An arginine stands on a helix at this binding site, a positive charge near several acidic and hydrophobic side chains. The target is a DNA-binding LytR/AlgR family response regulator from an unclassified Mucilaginibacter, possibly just one domain of it, and the binder is a 117-residue nanobody. All structures and binding effects here come from computation, and none is an experimental result.

Target sequence: METTKNYNCLIVDDEPLAREVLRRYINQIPMLNLIGECGNAVQAISILKQQHIDLLFLNIQMPQITGLDLIGTLVNAPKIVLTTAFEQYRKGI

Starting nanobody: QVQLQESGGGLVEAGGSLRLSCLGSGLISSLAIVGWFRQAPGKEREFVASIFMDDGSTNYADSVKGRFTISRDNAKNTVYLQMSSLKPEDTAVYYCAGLTFSSRLVWGQGTQVTVSS

A model of the two together, with the target as the first chain:
Amino acid sequence: METTKNYNCLIVDDEPLAREVLRRYINQIPMLNLIGECGNAVQAISILKQQHIDLLFLNIQMPQITGLDLIGTLVNAPKIVLTTAFEQYRKGI
Amino acid sequence: QVQLQESGGGLVEAGGSLRLSCLGSGLISSLAIVGWFRQAPGKEREFVASIFMDDGSTNYADSVKGRFTISRDNAKNTVYLQMSSLKPEDTAVYYCAGLTFSSRLVWGQGTQVTVSS
């Protein structure tokens, strides 16, 4: 039986409570490996340049995300997951 | 829609205690997570503590671990922050915040805590 590949994840959201919710949900999904979280584009780009990230959980409503335009210049750029779509997954309702 | 209102702030001597309350205008348990934040003059807002509203699990900033306790009382529709061993550096406006399951953030208006030396 082949082991399912883990996907390295990075959370980018300027709101600490949103990051806590995403962290908890990601930690409940066995194939996801949370590598880090950060609150701004500068920190996100720094992590993306230093570590392999498969999935970027991004809050599109962050006040300013202009630095993230550079994601398109990265070799093997991560796939972008918009956090509003992920958070529509609802516990118990 | 839930609205949040803080109370319990005031002036307290160093080493003292205060209990802050965050009262919901709608069911506070309908939020995914509730937290306390603080902002001292001239500084950025910082996280203090949080509680998940489904199972009550908590998280604390390192600067307050062992001194502050977040708790909930769903029957009273309230989240509390019990602050003990207060220091002058705890002086700030304290805000209650909550996140809906649709990722909408709700803030209270804040309550002033002043710790005298």

Numbering is sequential along each chain, with no antibody scheme. The arginine is target R24, which shares a helical surface with P16, L17, A18, E20, V21 and Y25. The target's D14 and E15 lie in a loop, and its T84, E87, Q88 and K91 form another helical patch. Every substitution is made in the binder and judged against the incumbent, the best design so far, which at first is the starting nanobody.

In CDR1, I33 rests against target L17, E20 and V21. What does I33Y do? It is expected to reduce affinity sharply, and the design cannot be placed reliably on the target. The tyrosine ring is probably too bulky for a space that suits isoleucine.

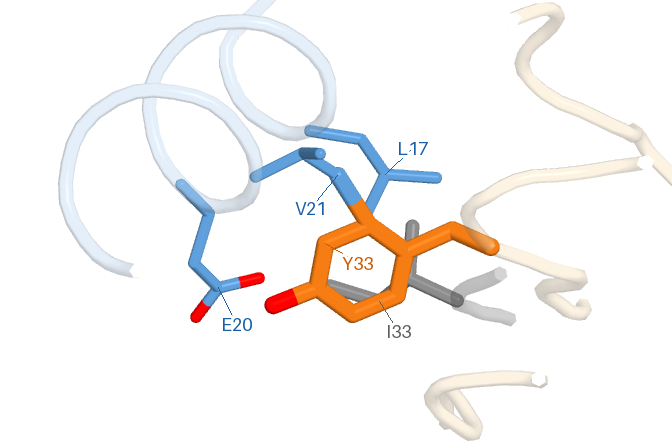
I33Y beside target L17, E20 and V21, with the old side chain gray, the new one orange and target residues blue. The close-ups each come from a single predicted structure, whose polar contacts are dashed; the text goes by what most predictions agree on, which may be fewer bonds.

How does F101P fare, given that this CDR3 phenylalanine only grazes target Y25 and E87? Affinity is expected to stay about the same, so the incumbent remains. Proline lightly brushes target E87 and K91, while at target E20 a hydrogen bond from binder N59 appears and contact with binder F47 disappears. The ring seems to contribute little.

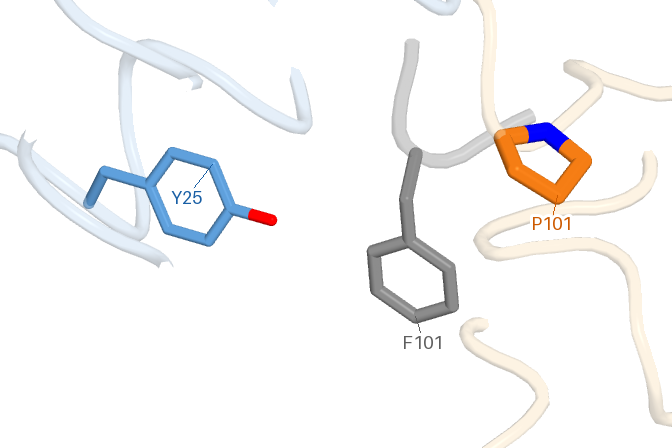
F101P with target Y25.

Besides I33 on the helix, binder S57 skims target R24, S103 hydrogen-bonds to target E87, and L105 lies against target E15. What follows from I33A/S57G/S103G/L105E? A large drop in affinity is expected, with no dependable binding position. Lost hydrophobic bulk, a lost hydroxyl and an acid beside E15 could each contribute.

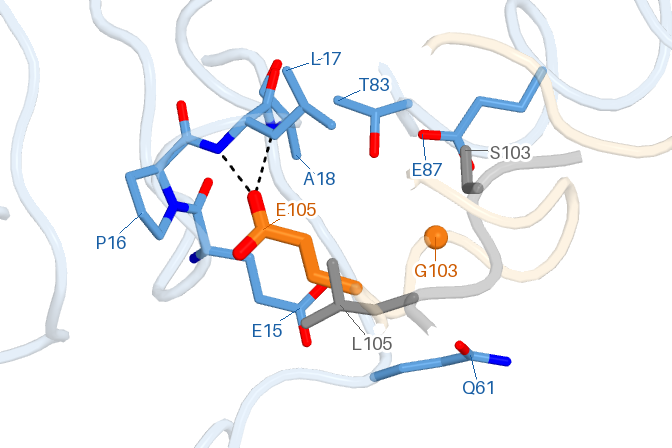
L105E and S103G near target E15, L17 and E87.

What about I33A/A97V/F101R/L105N, which alters the helix contact at 33, the E15 contact at 105, and the faint contacts of A97 with target L17 and F101 with target Y25 and E87? This set is expected to reduce affinity greatly, leaving the complex uncertain. It shares I33A with the previous design, but neither isolates that substitution.

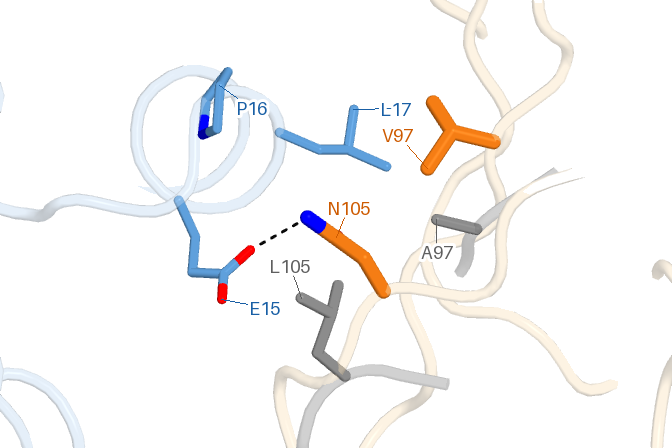
L105N and A97V near target E15, P16 and L17.

In CDR2, F52 covers target E20, V21 and R24, and D55 forms a salt bridge with R24. In CDR3, G98 sits just within reach of target L17, and F101 of Y25 and E87. How does F52Y/D55G/G98A/F101Y compare? Much lower affinity is expected, and no trustworthy arrangement emerges. Added bulk at 52 or 98 may crowd the helix, though the cause is unresolved.

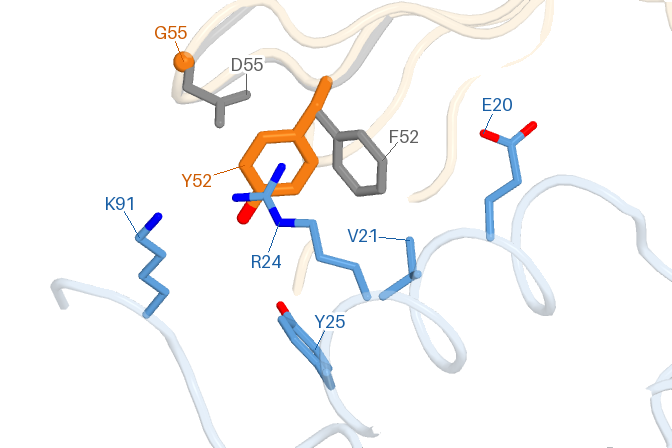
F52Y and D55G, overlaid on the incumbent's pose, near target E20, V21 and R24.

What happens when L105V shortens the CDR3 side chain lying against target E15? No real change in affinity is expected, and the incumbent stays. Valine keeps the contact and binder L99 reaches target L17, while binder N59 again replaces F47 at target E20. Leucine's extra length appears dispensable.

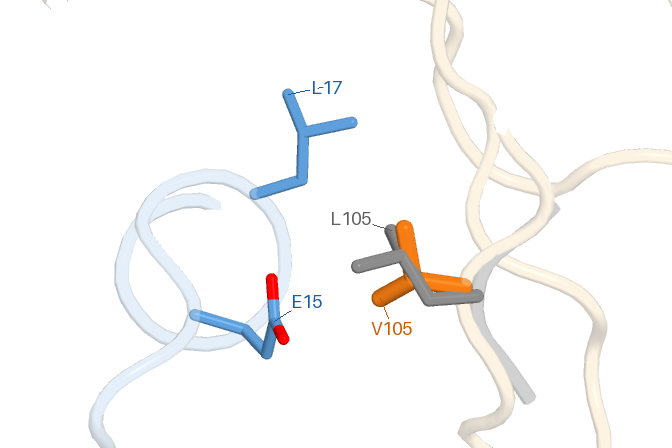
L105V with target E15 and L17.

D54 in CDR2 also forms a salt bridge with target R24. What is the effect of D54T? The substitution is expected to reduce affinity. Threonine hardly reaches the arginine, and new hydrogen bonds from binder S57 to R24 and binder N59 to target E20 do not compensate. The negative charge at 54 probably matters.

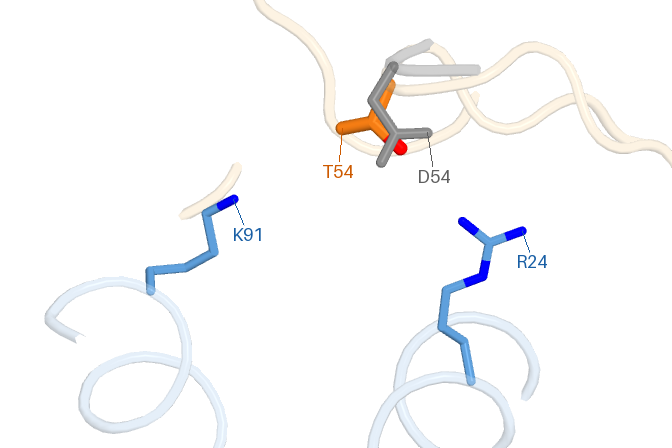
D54T with target R24 and K91.

How does F52K fare, putting lysine where the ring meets target E20, V21 and R24? It is expected to reduce affinity severely, with no credible binding mode. Although lysine could in principle pair with E20, it likely covers V21 poorly and brings a positive charge close to R24.

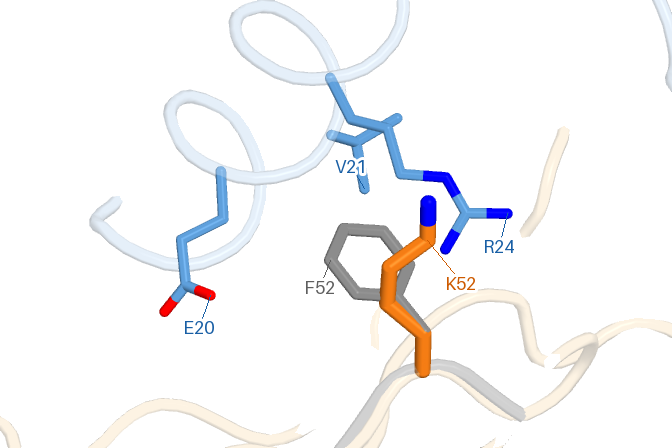
F52K, overlaid on the incumbent's pose, beside target E20, V21 and R24.

I33W/M53G/D54E/L105R changes the helix contact at 33, the R24 salt bridge at 54, the E15 contact at 105, and a methionine with no steady partner. What results? Affinity is expected to fall steeply, and the design's placement is unreliable. Tryptophan may crowd the helix as tyrosine seems to, but the other substitutions cloud that reading.

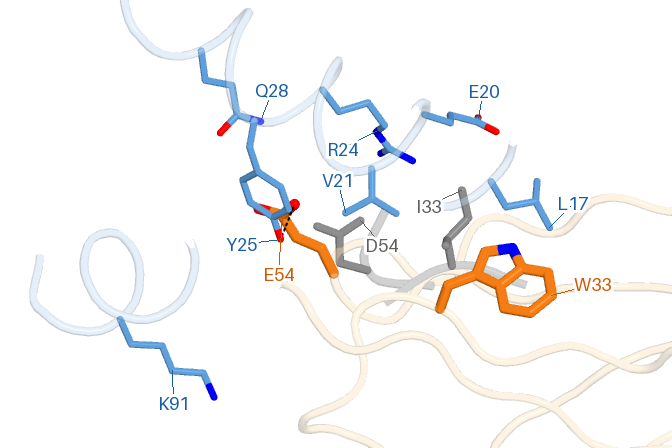
I33W and D54E near target L17, E20, V21 and R24.

Binder N59 only skirts target E20 and R23. What comes of F52K/N59P/F101A/S103D, which also replaces the ring over V21, the light contact at 101 and the hydrogen bond to target E87? A major loss of affinity is expected, without a convincing complex. F52K does that alone, so little can be learned about its companions.

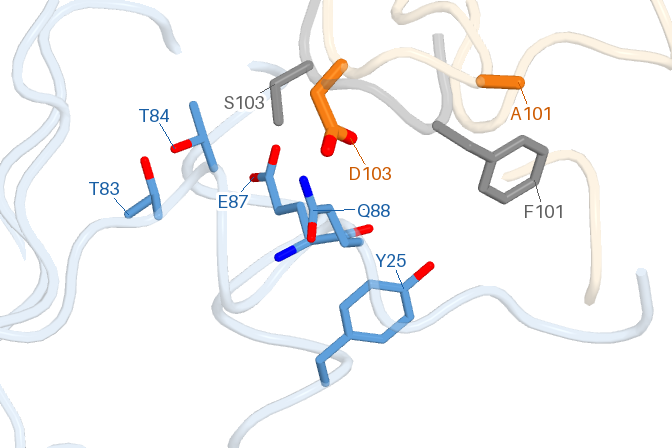
S103D and F101A, overlaid on the incumbent's pose, near target Y25, T84 and E87.

How does F52Q/G98L/F101K/S103H perform, changing the ring on the helix, the glycine near target L17 and the residues facing target E87? It is expected to reduce affinity heavily, and the binding position is left in doubt. Glutamine may be too polar at 52, or leucine too large at 98.

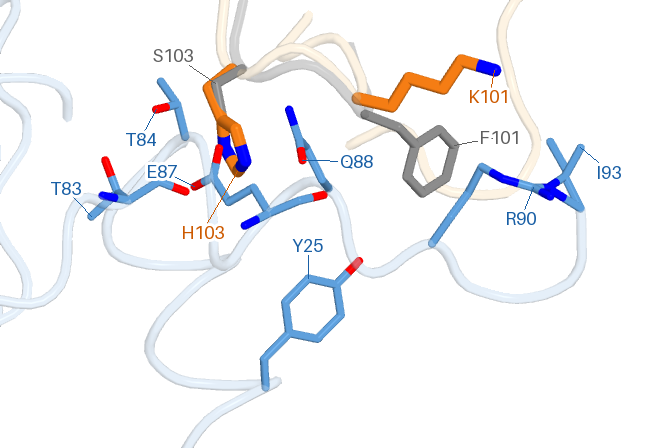
S103H and F101K, overlaid on the incumbent's pose, near target T84, E87 and Q88.

S50 hydrogen-bonds to target E20, on the surface that binder F52, D55 and N59 also face. What does S50G/F52L/D55E/N59T do to this CDR2 patch? Far lower affinity is expected, with no reliable fit. Keeping a hydrophobe at 52 and an acid at 55 is not enough here, perhaps because ring shape or the serine hydroxyl matters.

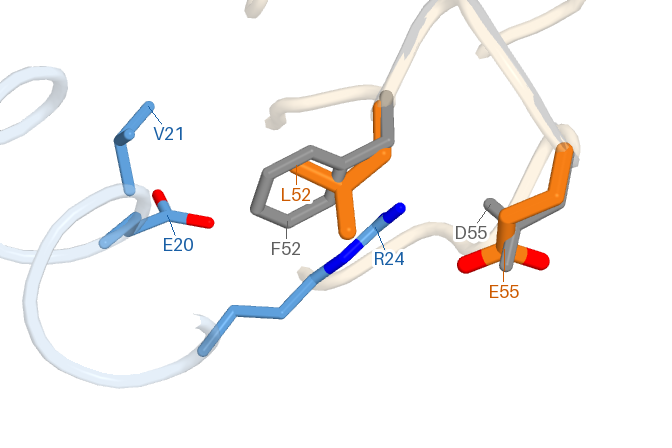
F52L and D55E, overlaid on the incumbent's pose, near target E20, V21 and R24.

L31 in CDR1 has no steady partner, while in CDR3 L99 leans on target A18 and V21, F101 grazes Y25 and E87, and L105 meets E15. What of L31F/L99K/F101P/L105V? The combination is expected to enhance affinity and becomes the incumbent. K99 keeps the A18 contact and forms a salt bridge with target E87, P101 settles against target E87 and K91, and V105 adds L17 contact and a backbone hydrogen bond to E15. Binder S102 gains hydrogen bonds to target T84 and E87, while F31 makes no steady contact and F47 leaves target E20. Since F101P and L105V are each neutral alone, the lysine is a plausible driver, but no design isolates it.

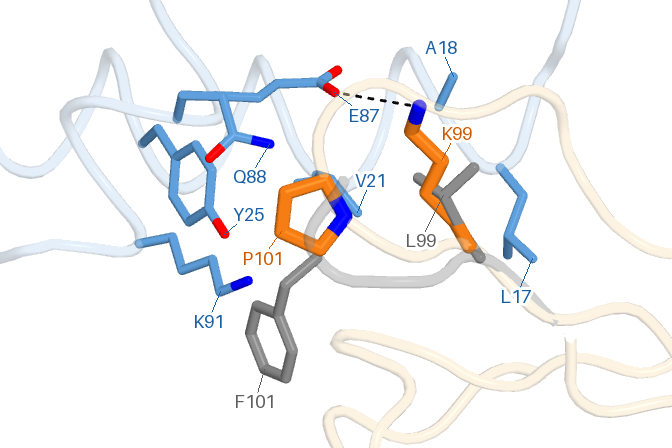
L99K and F101P among target A18, V21, E87 and K91.

A97, at the base of CDR3, has only glancing contact with target L17. Where does A97E lead? It is expected to reduce affinity markedly. Glutamate presses against L17 and binder N59 contacts target E20, but P101 loses target E87 and S102 loses target T84. A larger, charged side chain beside the leucine probably displaces the loop.

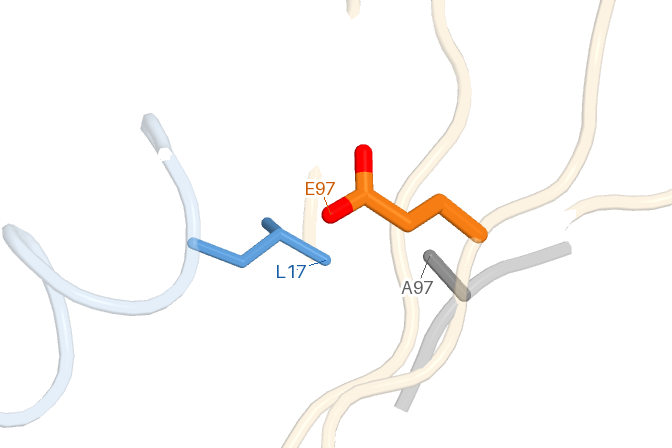
A97E with target L17.

What does T100S do, removing a methyl group from a CDR3 residue that scarcely reaches target E87? The substitution is expected to enhance affinity and is carried forward. Serine is just as peripheral, but neighboring K99 now contacts target L17. The loop may settle more easily, though the contacts explain little.

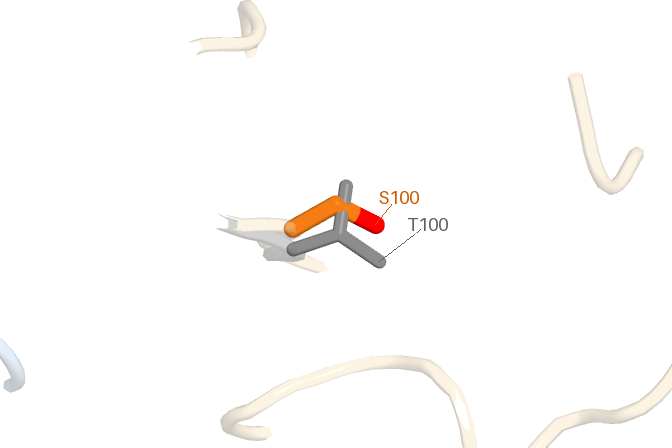
T100S, with no target residue close enough to be drawn.

V105 lies against target E15 and L17, with a backbone hydrogen bond to E15. How does V105E compare? Lower affinity is expected. Glutamate adds hydrogen bonds to the backbone of target L17 and A18, but brings its charge close to E15. Binder K99 switches its salt bridge from target E87 to E15, P101 leaves E87, and S102 loses its hydrogen bond to target T84. Repulsion and loop rearrangement likely outweigh the gains.

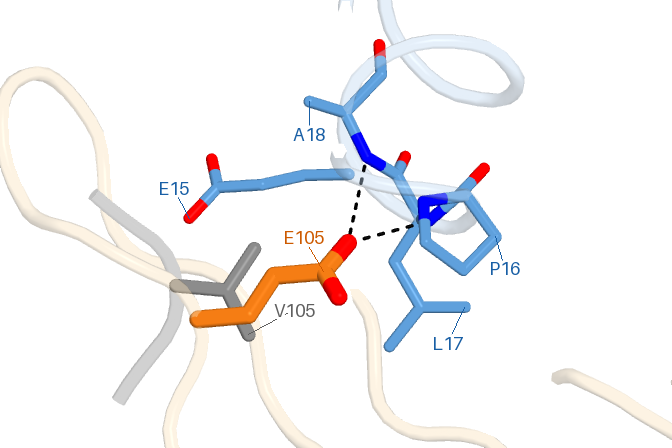
V105E with target E15, P16, L17 and A18.

Binder R104 forms salt bridges with target D14 and E15, A32 skims target V21 and Y25, and G35 and A97 skim L17. What is the result of A32W/G35M/A97F/R104K? The set is expected to reduce affinity drastically, and no dependable complex forms in the model. Large side chains probably overfill the space along the helix, and the lysine's own effect is unknown.

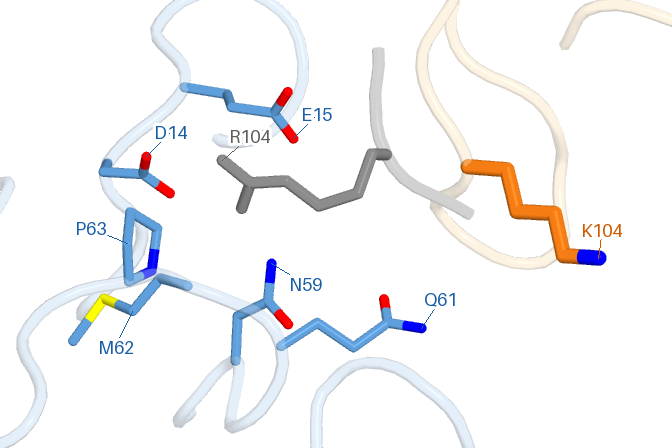
R104K, overlaid on the incumbent's pose, near target D14, E15 and Q61.

P101 sits against target E87 and K91. What happens with P101Y? It is expected to reduce affinity, even though tyrosine keeps those contacts and adds a hydrogen bond to target Y25. The contacts do not explain the loss. Proline's rigidity may help this version of CDR3, although it offers no advantage over phenylalanine in the starting loop.

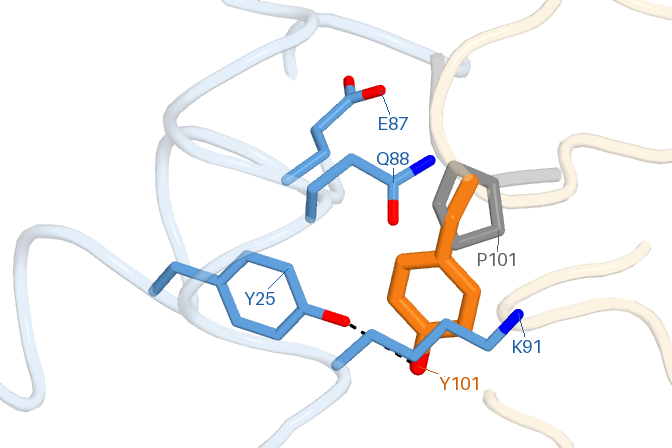
P101Y with target Y25, E87, Q88 and K91.

What does D55Q do, taking the charge from a salt bridge with target R24? Affinity is expected to be essentially unchanged, so the incumbent keeps D55. Glutamine makes only faint contact with the arginine. Set beside D54T, this suggests that 54 is the more important acid.

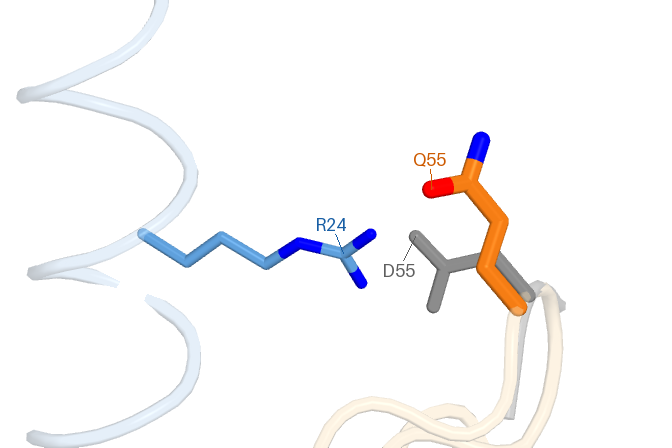
D55Q with target R24.

The best design overall carries L31F/L99K/T100S/F101P/L105V. It is expected to enhance affinity greatly over the starting nanobody, and its interface is predicted with confidence.

Final nanobody: QVQLQESGGGLVEAGGSLRLSCLGSGLISSFAIVGWFRQAPGKEREFVASIFMDDGSTNYADSVKGRFTISRDNAKNTVYLQMSSLKPEDTAVYYCAGKSPSSRVVWGQGTQVTVSS

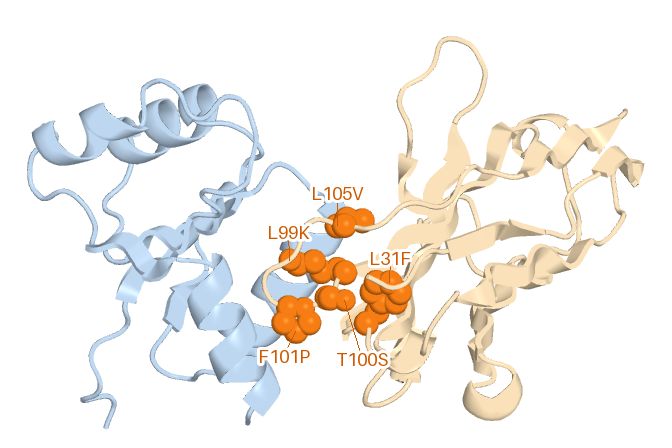
The final complex, with the target pale blue, the binder pale orange and side chains that differ from the start as orange spheres.

The predictions favor a binder that covers the target's L17, E20 and V21 helix with a compact hydrophobe at 33 and phenylalanine at 52, supported by framework F37 against target P16 and L17. Binder S50 and N59 supply hydrogen bonds to target E20. Target R24 wants an acid at 54, while the one at 55 appears optional.

In CDR3, the favored arrangement has K99 paired with target E87, serine at 100, proline at 101, S102 hydrogen-bonded around target T84 and Q88, R104 facing target D14 and E15, and a modest hydrophobe at 105. The predictions argue against tyrosine at 33 or in place of P101, lysine at 52, and glutamate at 97 or 105. Extra contacts seem to be a poor trade when they pull CDR3 away from target T84 and E87.